The target is the RNA polymerase sigma-70 factor from Balneolaceae.

Target sequence: MHDSAKPTREDLLRWAQKTRLGDHTAFKKLFKHFHAPLCEFVFKYVKNKQSAEDIVQRLFLDIYEKGNNWNPRNNVKTYIYTSARNQALNYLRDNKKHISASAIDKTMHSILQHSHIEEEQHARDLRQAIQKAYGEMPEQRRLIFLLSRESDLTYKEISSVLDISIKTVETQMGRALKALRKELHYFFSLVKN

Starting minibinder sequence: MLTLTLTAVQLALAFLDAKERGDEEAEERYREQARRFKRRIEEASGETREVIRELLRFFFPPD

In silico complex, binder last:
Amino acid sequence: MHDSAKPTREDLLRWAQKTRLGDHTAFKKLFKHFHAPLCEFVFKYVKNKQSAEDIVQRLFLDIYEKGNNWNPRNNVKTYIYTSARNQALNYLRDNKKHISASAIDKTMHSILQHSHIEEEQHARDLRQAIQKAYGEMPEQRRLIFLLSRESDLTYKEISSVLDISIKTVETQMGRALKALRKELHYFFSLVKN
Amino acid sequence: MLTLTLTAVQLALAFLDAKERGDEEAEERYREQARRFKRRIEEASGETREVIRELLRFFFPPD
């Protein structure tokens, strides 16, 4: 399997500057490079695949329309993730929360009939426990956790993206894991019995 | 016997306990166990596999 080389920071900066000048090819290269990871990032926050797609597409349309007024400076990756975060936050403020569990239940109905009943019940209960811990986290803590675990950003990069201290990132990660640990202990005690 | 789901939770909790007490040898043992366990779950049903992957990713980030 042939791996494509990742663009360097200099490649991304060059594509960004050409995009500012209206270069459609450079714009396409930026879009293709960031599309999938940004959709995954936004999806973990908004929990809706179509909404994540819409947010990422709107982010890139905004970049294109700004032209010369778009200025990612020396760190295109950080700028784009910060913009995606802001657009996800705007979506959540202006729109309803995610799809209810009922749609998921219909899909699972046909799967759970005669095999792995105990396993599938435990999996469903675990998903609910994770979602509860996740939904009860303050918005900033949840975002820090996602950037670290899903987007492979270092604490320093997260600090830059969210404009907070590295110490705050460390503290919030610890609190996120503690909250999840609490929910997992509760879940385990309930299903083990 | 624990299900795959309960096994994953037990492993995550054990890793967190080792990390809290600073037991780096135990942390590495649990990280290796998680790596092997990830290979075992690939043949589980879609939902079970996905929720276990999500749990393990929170505590055992990819290499």

Nothing here is measured at the bench: structures and effects on binding alike are a model's predictions.

What happens when T5A shortens a threonine in the binder's first helix?

Result: The modelled interaction is about as strong as before, and the starting design remains the baseline. Binder Thr5 hydrogen-bonds to target Glu119 and rests against His122, Ala123 and Leu126, whereas alanine keeps only His122. The contacts do not explain why this loss is tolerated.

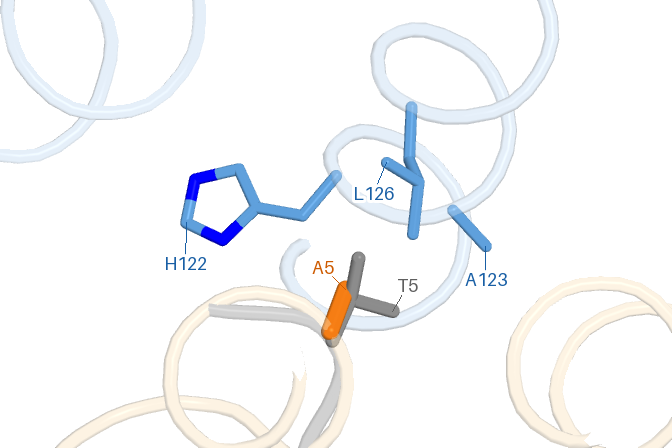
T5A beside target His122, Ala123 and Leu126, with the old side chain gray, the new one orange and target residues blue. Each close-up shows one of several predicted models, with close polar atoms joined by dashes; a bond that most other predictions lack is treated as absent in the text.

How does F58I, which trades an aromatic ring for a branched chain in the third helix, affect the complex?

Result: It is predicted to stabilize the complex and becomes the baseline. Binder Phe58 lies against target Ile130, Phe145, Arg149 and Leu180. Isoleucine retains Phe145, Leu180 and the backbone hydrogen bond to Arg149. A more compact hydrophobic side chain may fit this largely nonpolar patch more comfortably.

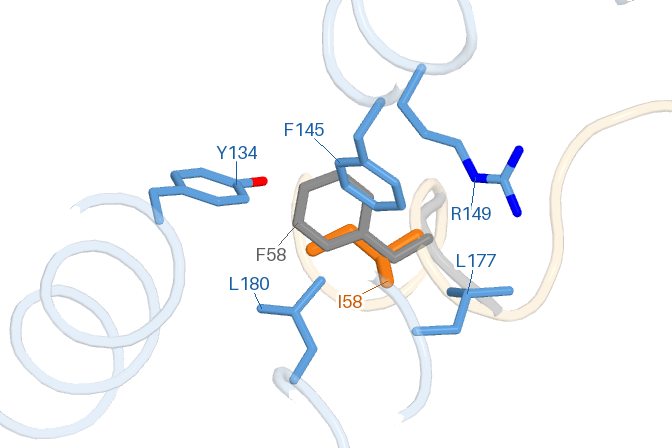
F58I among target Tyr134, Phe145, Arg149, Leu177 and Leu180.

What comes of S45D, a negative charge in the loop before the third helix?

Result: Predicted binding is essentially unchanged, so serine stays. Although binder Ser45 hydrogen-bonds to target Glu120 in the starting design, it has no steady partner in the current baseline, and aspartate finds none either.

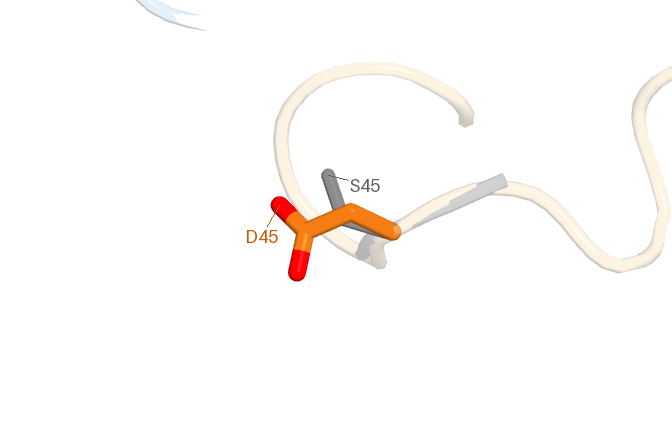
S45D, with no target residue near enough to draw.

Does E43G, which removes a side chain from the second helix, make a difference?

Result: The edit is expected to help and is carried forward. Neither Glu43 nor its replacement makes lasting contact with the target, so the contacts offer no explanation. An effect on the binder's own shape is possible.

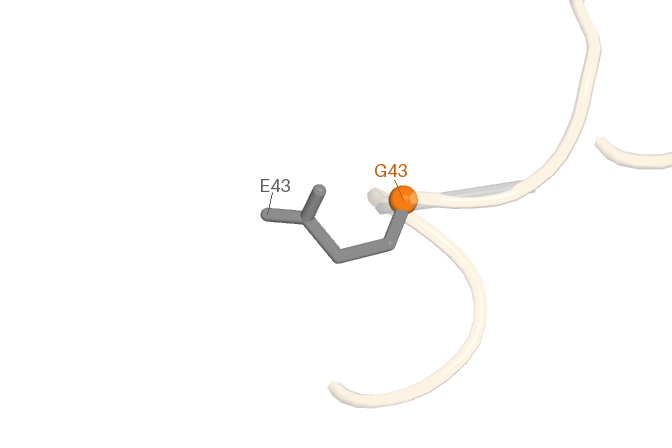
E43G, with no target residue within drawing range.

What about E20M+L55R, removing a charge from the first helix and adding one to the third?

Result: The modelled interaction gets far weaker, and the mutant is dropped. In the baseline, binder Glu20 forms a salt bridge with target Arg181, while binder Leu55 nestles against target Leu126 and Leu184. The mutant cannot be placed reliably on the target. Burying a charge among leucines and losing the bridge are both plausible causes, but the pair does not separate them.

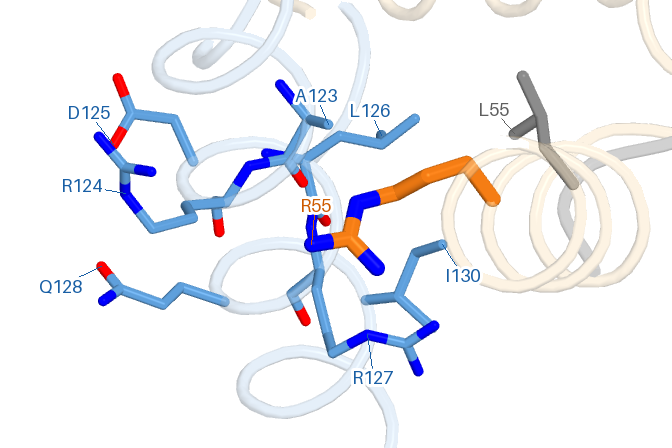
L55R overlaid on the baseline pose, near target Leu126, Arg127 and Ile130.

How does the binder fare with M1F+L16Y+V51D+I58E, two aromatic residues and two acids?

Result: Together they are predicted to destabilize the complex severely, and none is kept. Beforehand, binder Met1 touches target Tyr64, and binder Leu16 touches target Arg181. In the third helix, Val51 meets target Ala123, Leu126 and Arg127, and Ile58 meets target Ile130 and Phe145. No trustworthy arrangement emerges for the mutant. The acids are likely suspects, since taking a charge out of water is costly, though no edit is isolated.

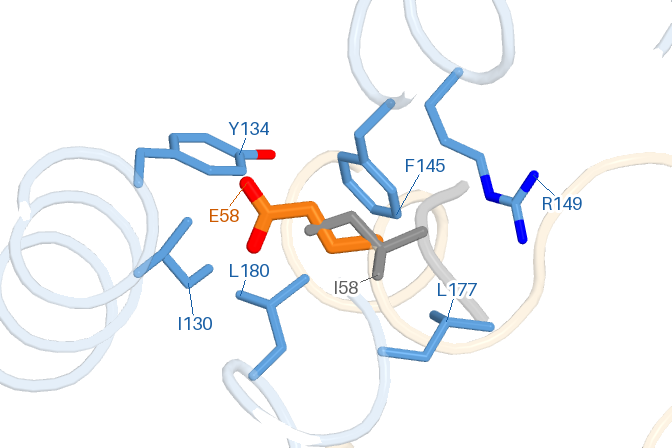
I58E overlaid on the baseline pose, near target Ile130, Phe145 and Leu180.

What follows when L55F puts a larger hydrophobic side chain in the third helix?

Result: Little changes in the modelled interaction, and the baseline keeps leucine. Phenylalanine preserves the contacts with target Leu126 and Leu184 and adds Ile130. Elsewhere, binder Val51 loses target Leu126, and binder Arg57 and Pro61 lose contacts with target Arg149, so gains and losses may cancel.

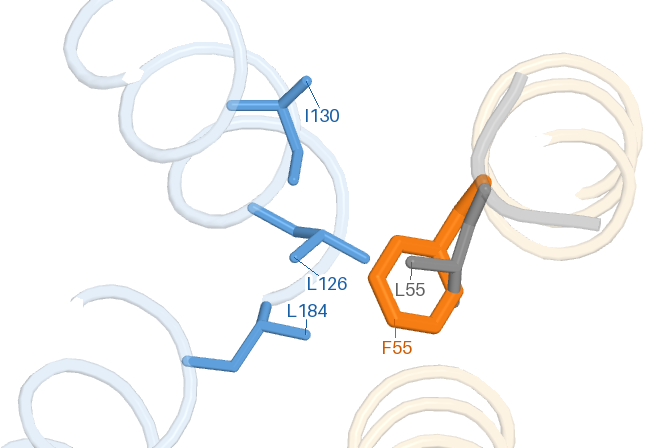
L55F against target Leu126, Ile130 and Leu184.

Does it matter if S45A takes the hydroxyl off the binder's loop serine?

Result: The edit is predicted to be neutral and is set aside. Serine and alanine both merely graze target Glu120. Taken with the aspartate mutant, this suggests that little depends on this side chain.

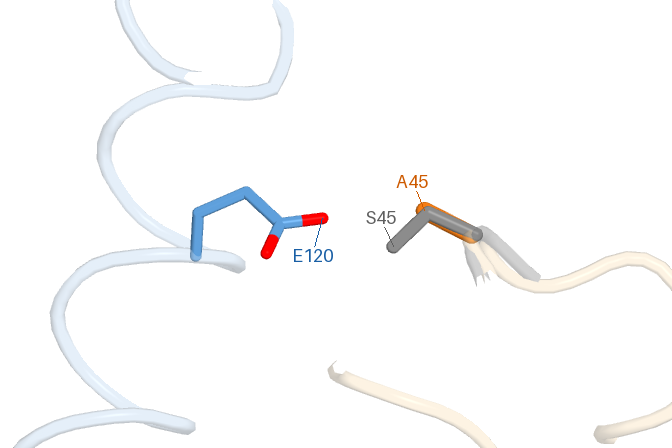
S45A near target Glu120.

What does a charge reversal in the second helix, R40E, do?

Result: It is expected neither to help nor to hurt, so the baseline stands. Binder residue 40 has no persistent target contact with either charge, which probably accounts for the indifference.

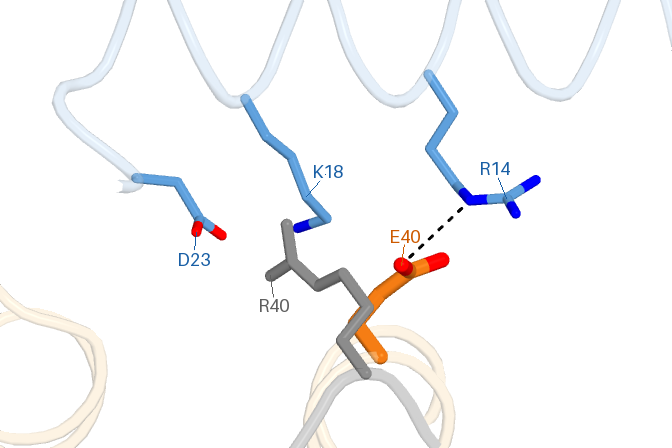
R40E with target Arg14, Lys18 and Asp23.

And if E20D shortens an acid in the first helix by one carbon?

Result: The modelled interaction gets stronger, and this mutant is the new baseline. Binder Glu20 and Asp20 each form a salt bridge with target Arg181, so the partner is unchanged. Perhaps the shorter chain positions its charge better, or gives up less freedom on pairing.

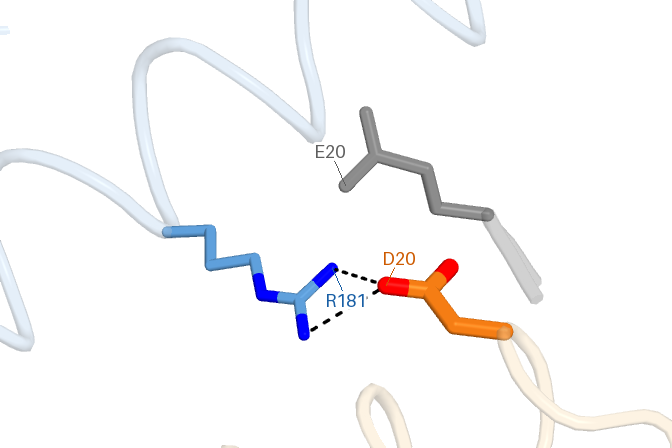
E20D beside target Arg181.

What is the effect of L6A+E54Q, trimming a leucine in the first helix and neutralizing an acid in the third?

Result: The pair is predicted to stabilize the complex, and both edits join the baseline. Binder Leu6 presses against target His122, Phe187, Phe188 and Val191, which alanine only brushes, but binder Leu2 now reaches target Phe188 and binder Val9 regains target Leu184. Binder Glu54 sits near the like charge of target Glu150, while Gln54 lies against target Ile130. Relief of that repulsion may outweigh the lost packing, although neither edit is tested alone.

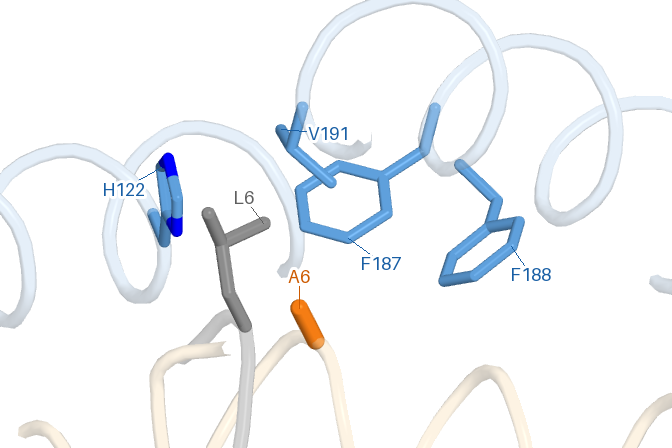
L6A facing target His122, Phe187, Phe188 and Val191.

How does T48S+F60E, a smaller residue in the third helix and an acid in the tail, turn out?

Result: This mutant is expected to hurt binding and is not kept. Like threonine, binder Ser48 touches target Glu119, and it adds a hydrogen bond there. Binder Phe60 has no steady partner, and Glu60 only skims target Arg149. The cost may lie next door, where binder Phe59 loses target Leu177 and Leu184, and binder Pro61 loses target Arg149.

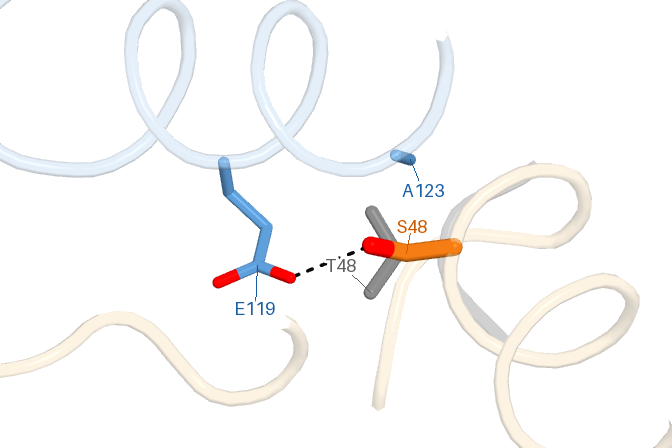
T48S near target Glu119 and Ala123.

What happens with T5A+A12V+E27M+F37L, spread over the first two helices?

Result: The modelled interaction strengthens, and all four edits are carried forward. Binder Ala5 again keeps only target His122, giving up Glu119, Ala123, Leu126 and Phe187. Binder residue 12 scarcely reaches target Leu184 in either form, and residues 27 and 37 have no steady target contact before or after. Elsewhere, binder Gln54 gains a hydrogen bond to target Tyr134, and binder Glu47 gains a salt bridge to target Arg124 while nearing the like charge of Glu120. Since T5A alone is neutral in the starting design, repacking within the binder may be responsible, but no single edit can take the credit.

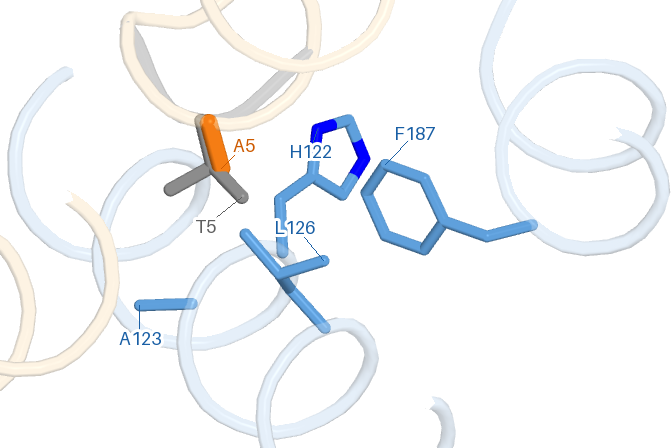
T5A with target His122, Ala123, Leu126 and Phe187.

What if I58Q brings a polar amide to the end of the third helix?

Result: The edit is predicted to destabilize the complex, so isoleucine stays. Binder Gln58 keeps target Phe145 and the backbone bond to Arg149, leans on that arginine, and adds hydrogen bonds to Tyr134 and Glu150. However, it loses isoleucine's contact with target Leu180, and binder Gln54 loses target Ile130. The new hydrogen bonds may simply replace bonds to water, making them poor compensation for nonpolar packing.

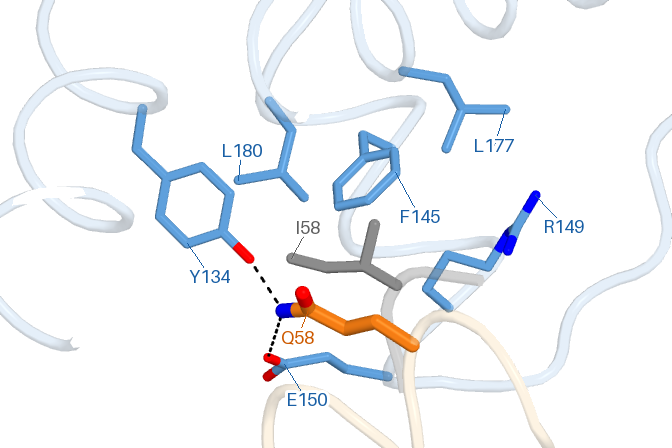
I58Q among target Tyr134, Phe145, Arg149, Glu150 and Leu180.

Does M1L, at the binder's amino terminus, change anything?

Result: Predicted binding stays level, and methionine is retained. Neither residue holds a steady target contact in this background. Binder Glu47 loses its salt bridge to target Arg124 without evident cost.

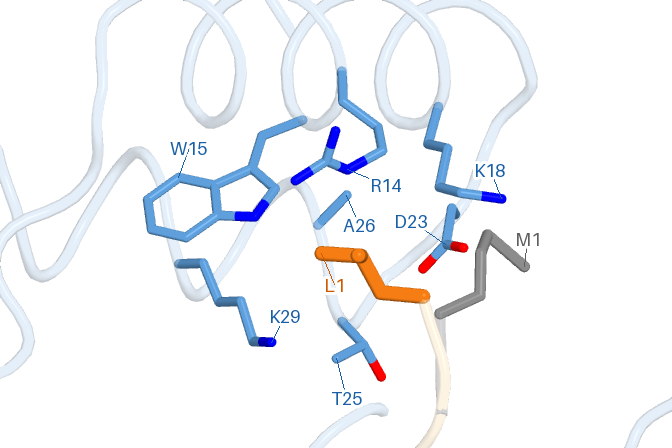
M1L with target Arg14, Trp15, Lys18 and their neighbours.

How about L4A+R35V, shrinking one side chain in each of the first two helices?

Result: The modelled interaction is much the same, and the baseline is unchanged. Binder Ala4 loses leucine's packing against target Glu119 but keeps the backbone hydrogen bond, which needs no particular side chain. Binder residue 35 has no regular partner on the target either way.

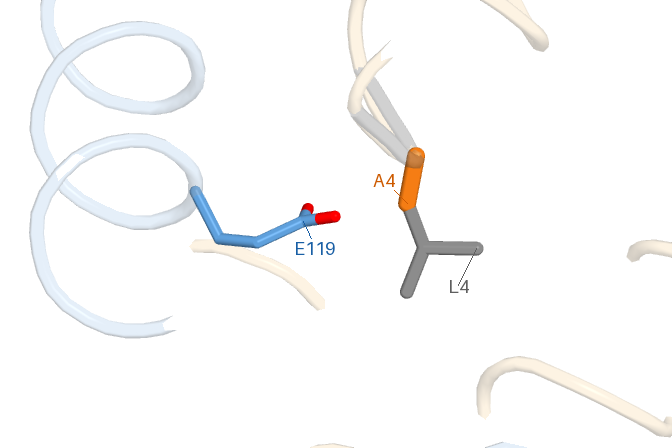
L4A beside target Glu119.

Where does D20E+R36N+R57Q+I58L, which alters all three helices, leave the design?

Result: The modelled interaction gets weaker, and the set is discarded. Binder residue 20 still pairs with target Arg181, and residue 36 remains without a partner. Binder Arg57 bridges to target Asp152 and hydrogen-bonds to the backbone of Arg149, whereas Gln57 hardly reaches Arg149. Binder Leu58 keeps target Phe145 and the bond to Arg149 but exchanges Leu180 for Glu150. The lost bridge, the altered packing and the reversal of the favorable E20D could each contribute.

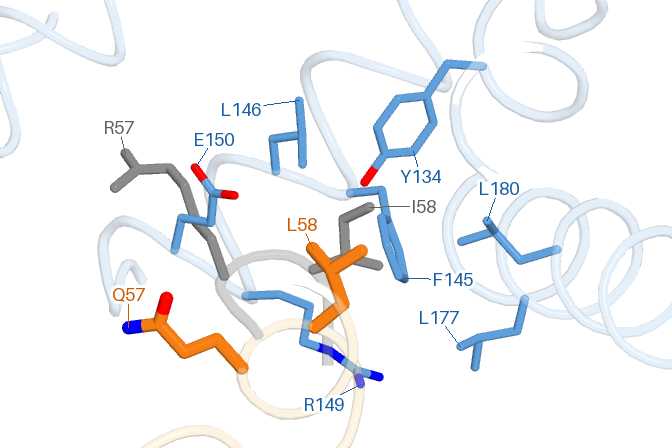
I58L and R57Q near target Phe145, Arg149, Glu150 and Leu180.

What does F59Y do by adding a hydroxyl to a ring in the third helix?

Result: No appreciable change in binding is predicted, so phenylalanine remains. Binder Tyr59 covers the same target leucines, Leu177, Leu180 and Leu184, and adds hydrogen bonds to the backbone of Leu177 and Arg181. These may only repay the cost of burying the hydroxyl, or be offset as binder Glu47 loses its bridges to target Arg124 and Arg127.

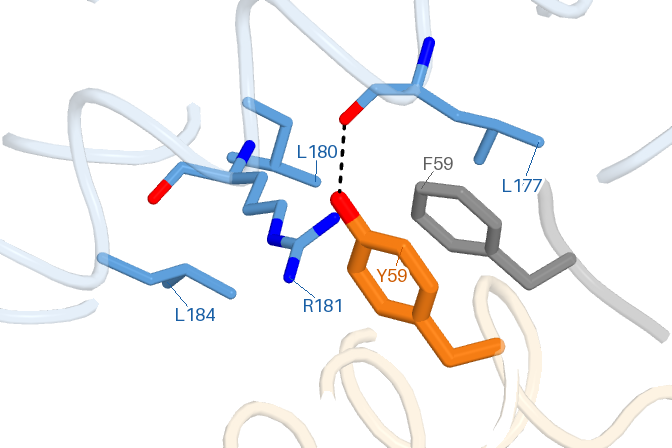
F59Y against target Leu177, Leu180, Arg181 and Leu184.

The best design overall carries T5A+L6A+A12V+E20D+E27M+F37L+E43G+E54Q+F58I. Its interface is modelled with confidence, and its predicted interaction is far stronger than that of the starting design.

Final sequence: MLTLAATAVQLVLAFLDAKDRGDEEAMERYREQARRLKRRIEGASGETREVIRQLLRIFFPPD

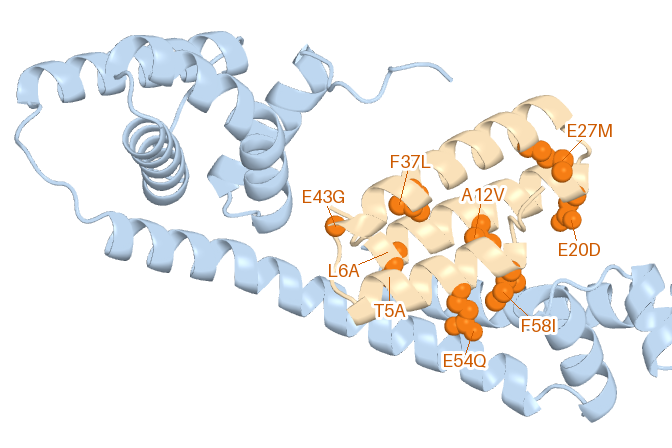
The whole final complex, with the target pale blue, the binder pale orange and side chains that differ from the start as orange spheres.

What, then, does this target want from a binder? The predictions favor a hydrophobic face built from the first and third helices. Binder Val9 and Leu13 cover the target surface around Leu184 and Phe188, binder Val51 and Leu55 cover the region of target Leu126 and Ile130, and binder Ile58 and Phe59 together meet target Phe145, Leu177 and Leu180. At position 58, isoleucine is favored over both the larger phenylalanine and the polar glutamine. Position 55 accepts leucine or phenylalanine, and position 59 phenylalanine or tyrosine.

Around that face, the predictions favor complementary polar residues: binder Asp17 and Asp20 for target Arg181, with aspartate preferred to glutamate at 20. Neutral Gln54 near target Glu150 and positive Arg57 for target Asp152 also appear useful, though that evidence comes from combined edits. Binder positions 4, 5 and 6 can carry alanine, positions 1, 40 and 45 tolerate the single edits tried, and glycine at 43 is favored despite lacking a steady target contact.

The predictions argue against charges on the hydrophobic face at 51, 55 or 58, although each appears only alongside other edits. They also discourage changes that pull Phe59 off the target's leucines, or that trade nonpolar packing at 58 for extra hydrogen bonds.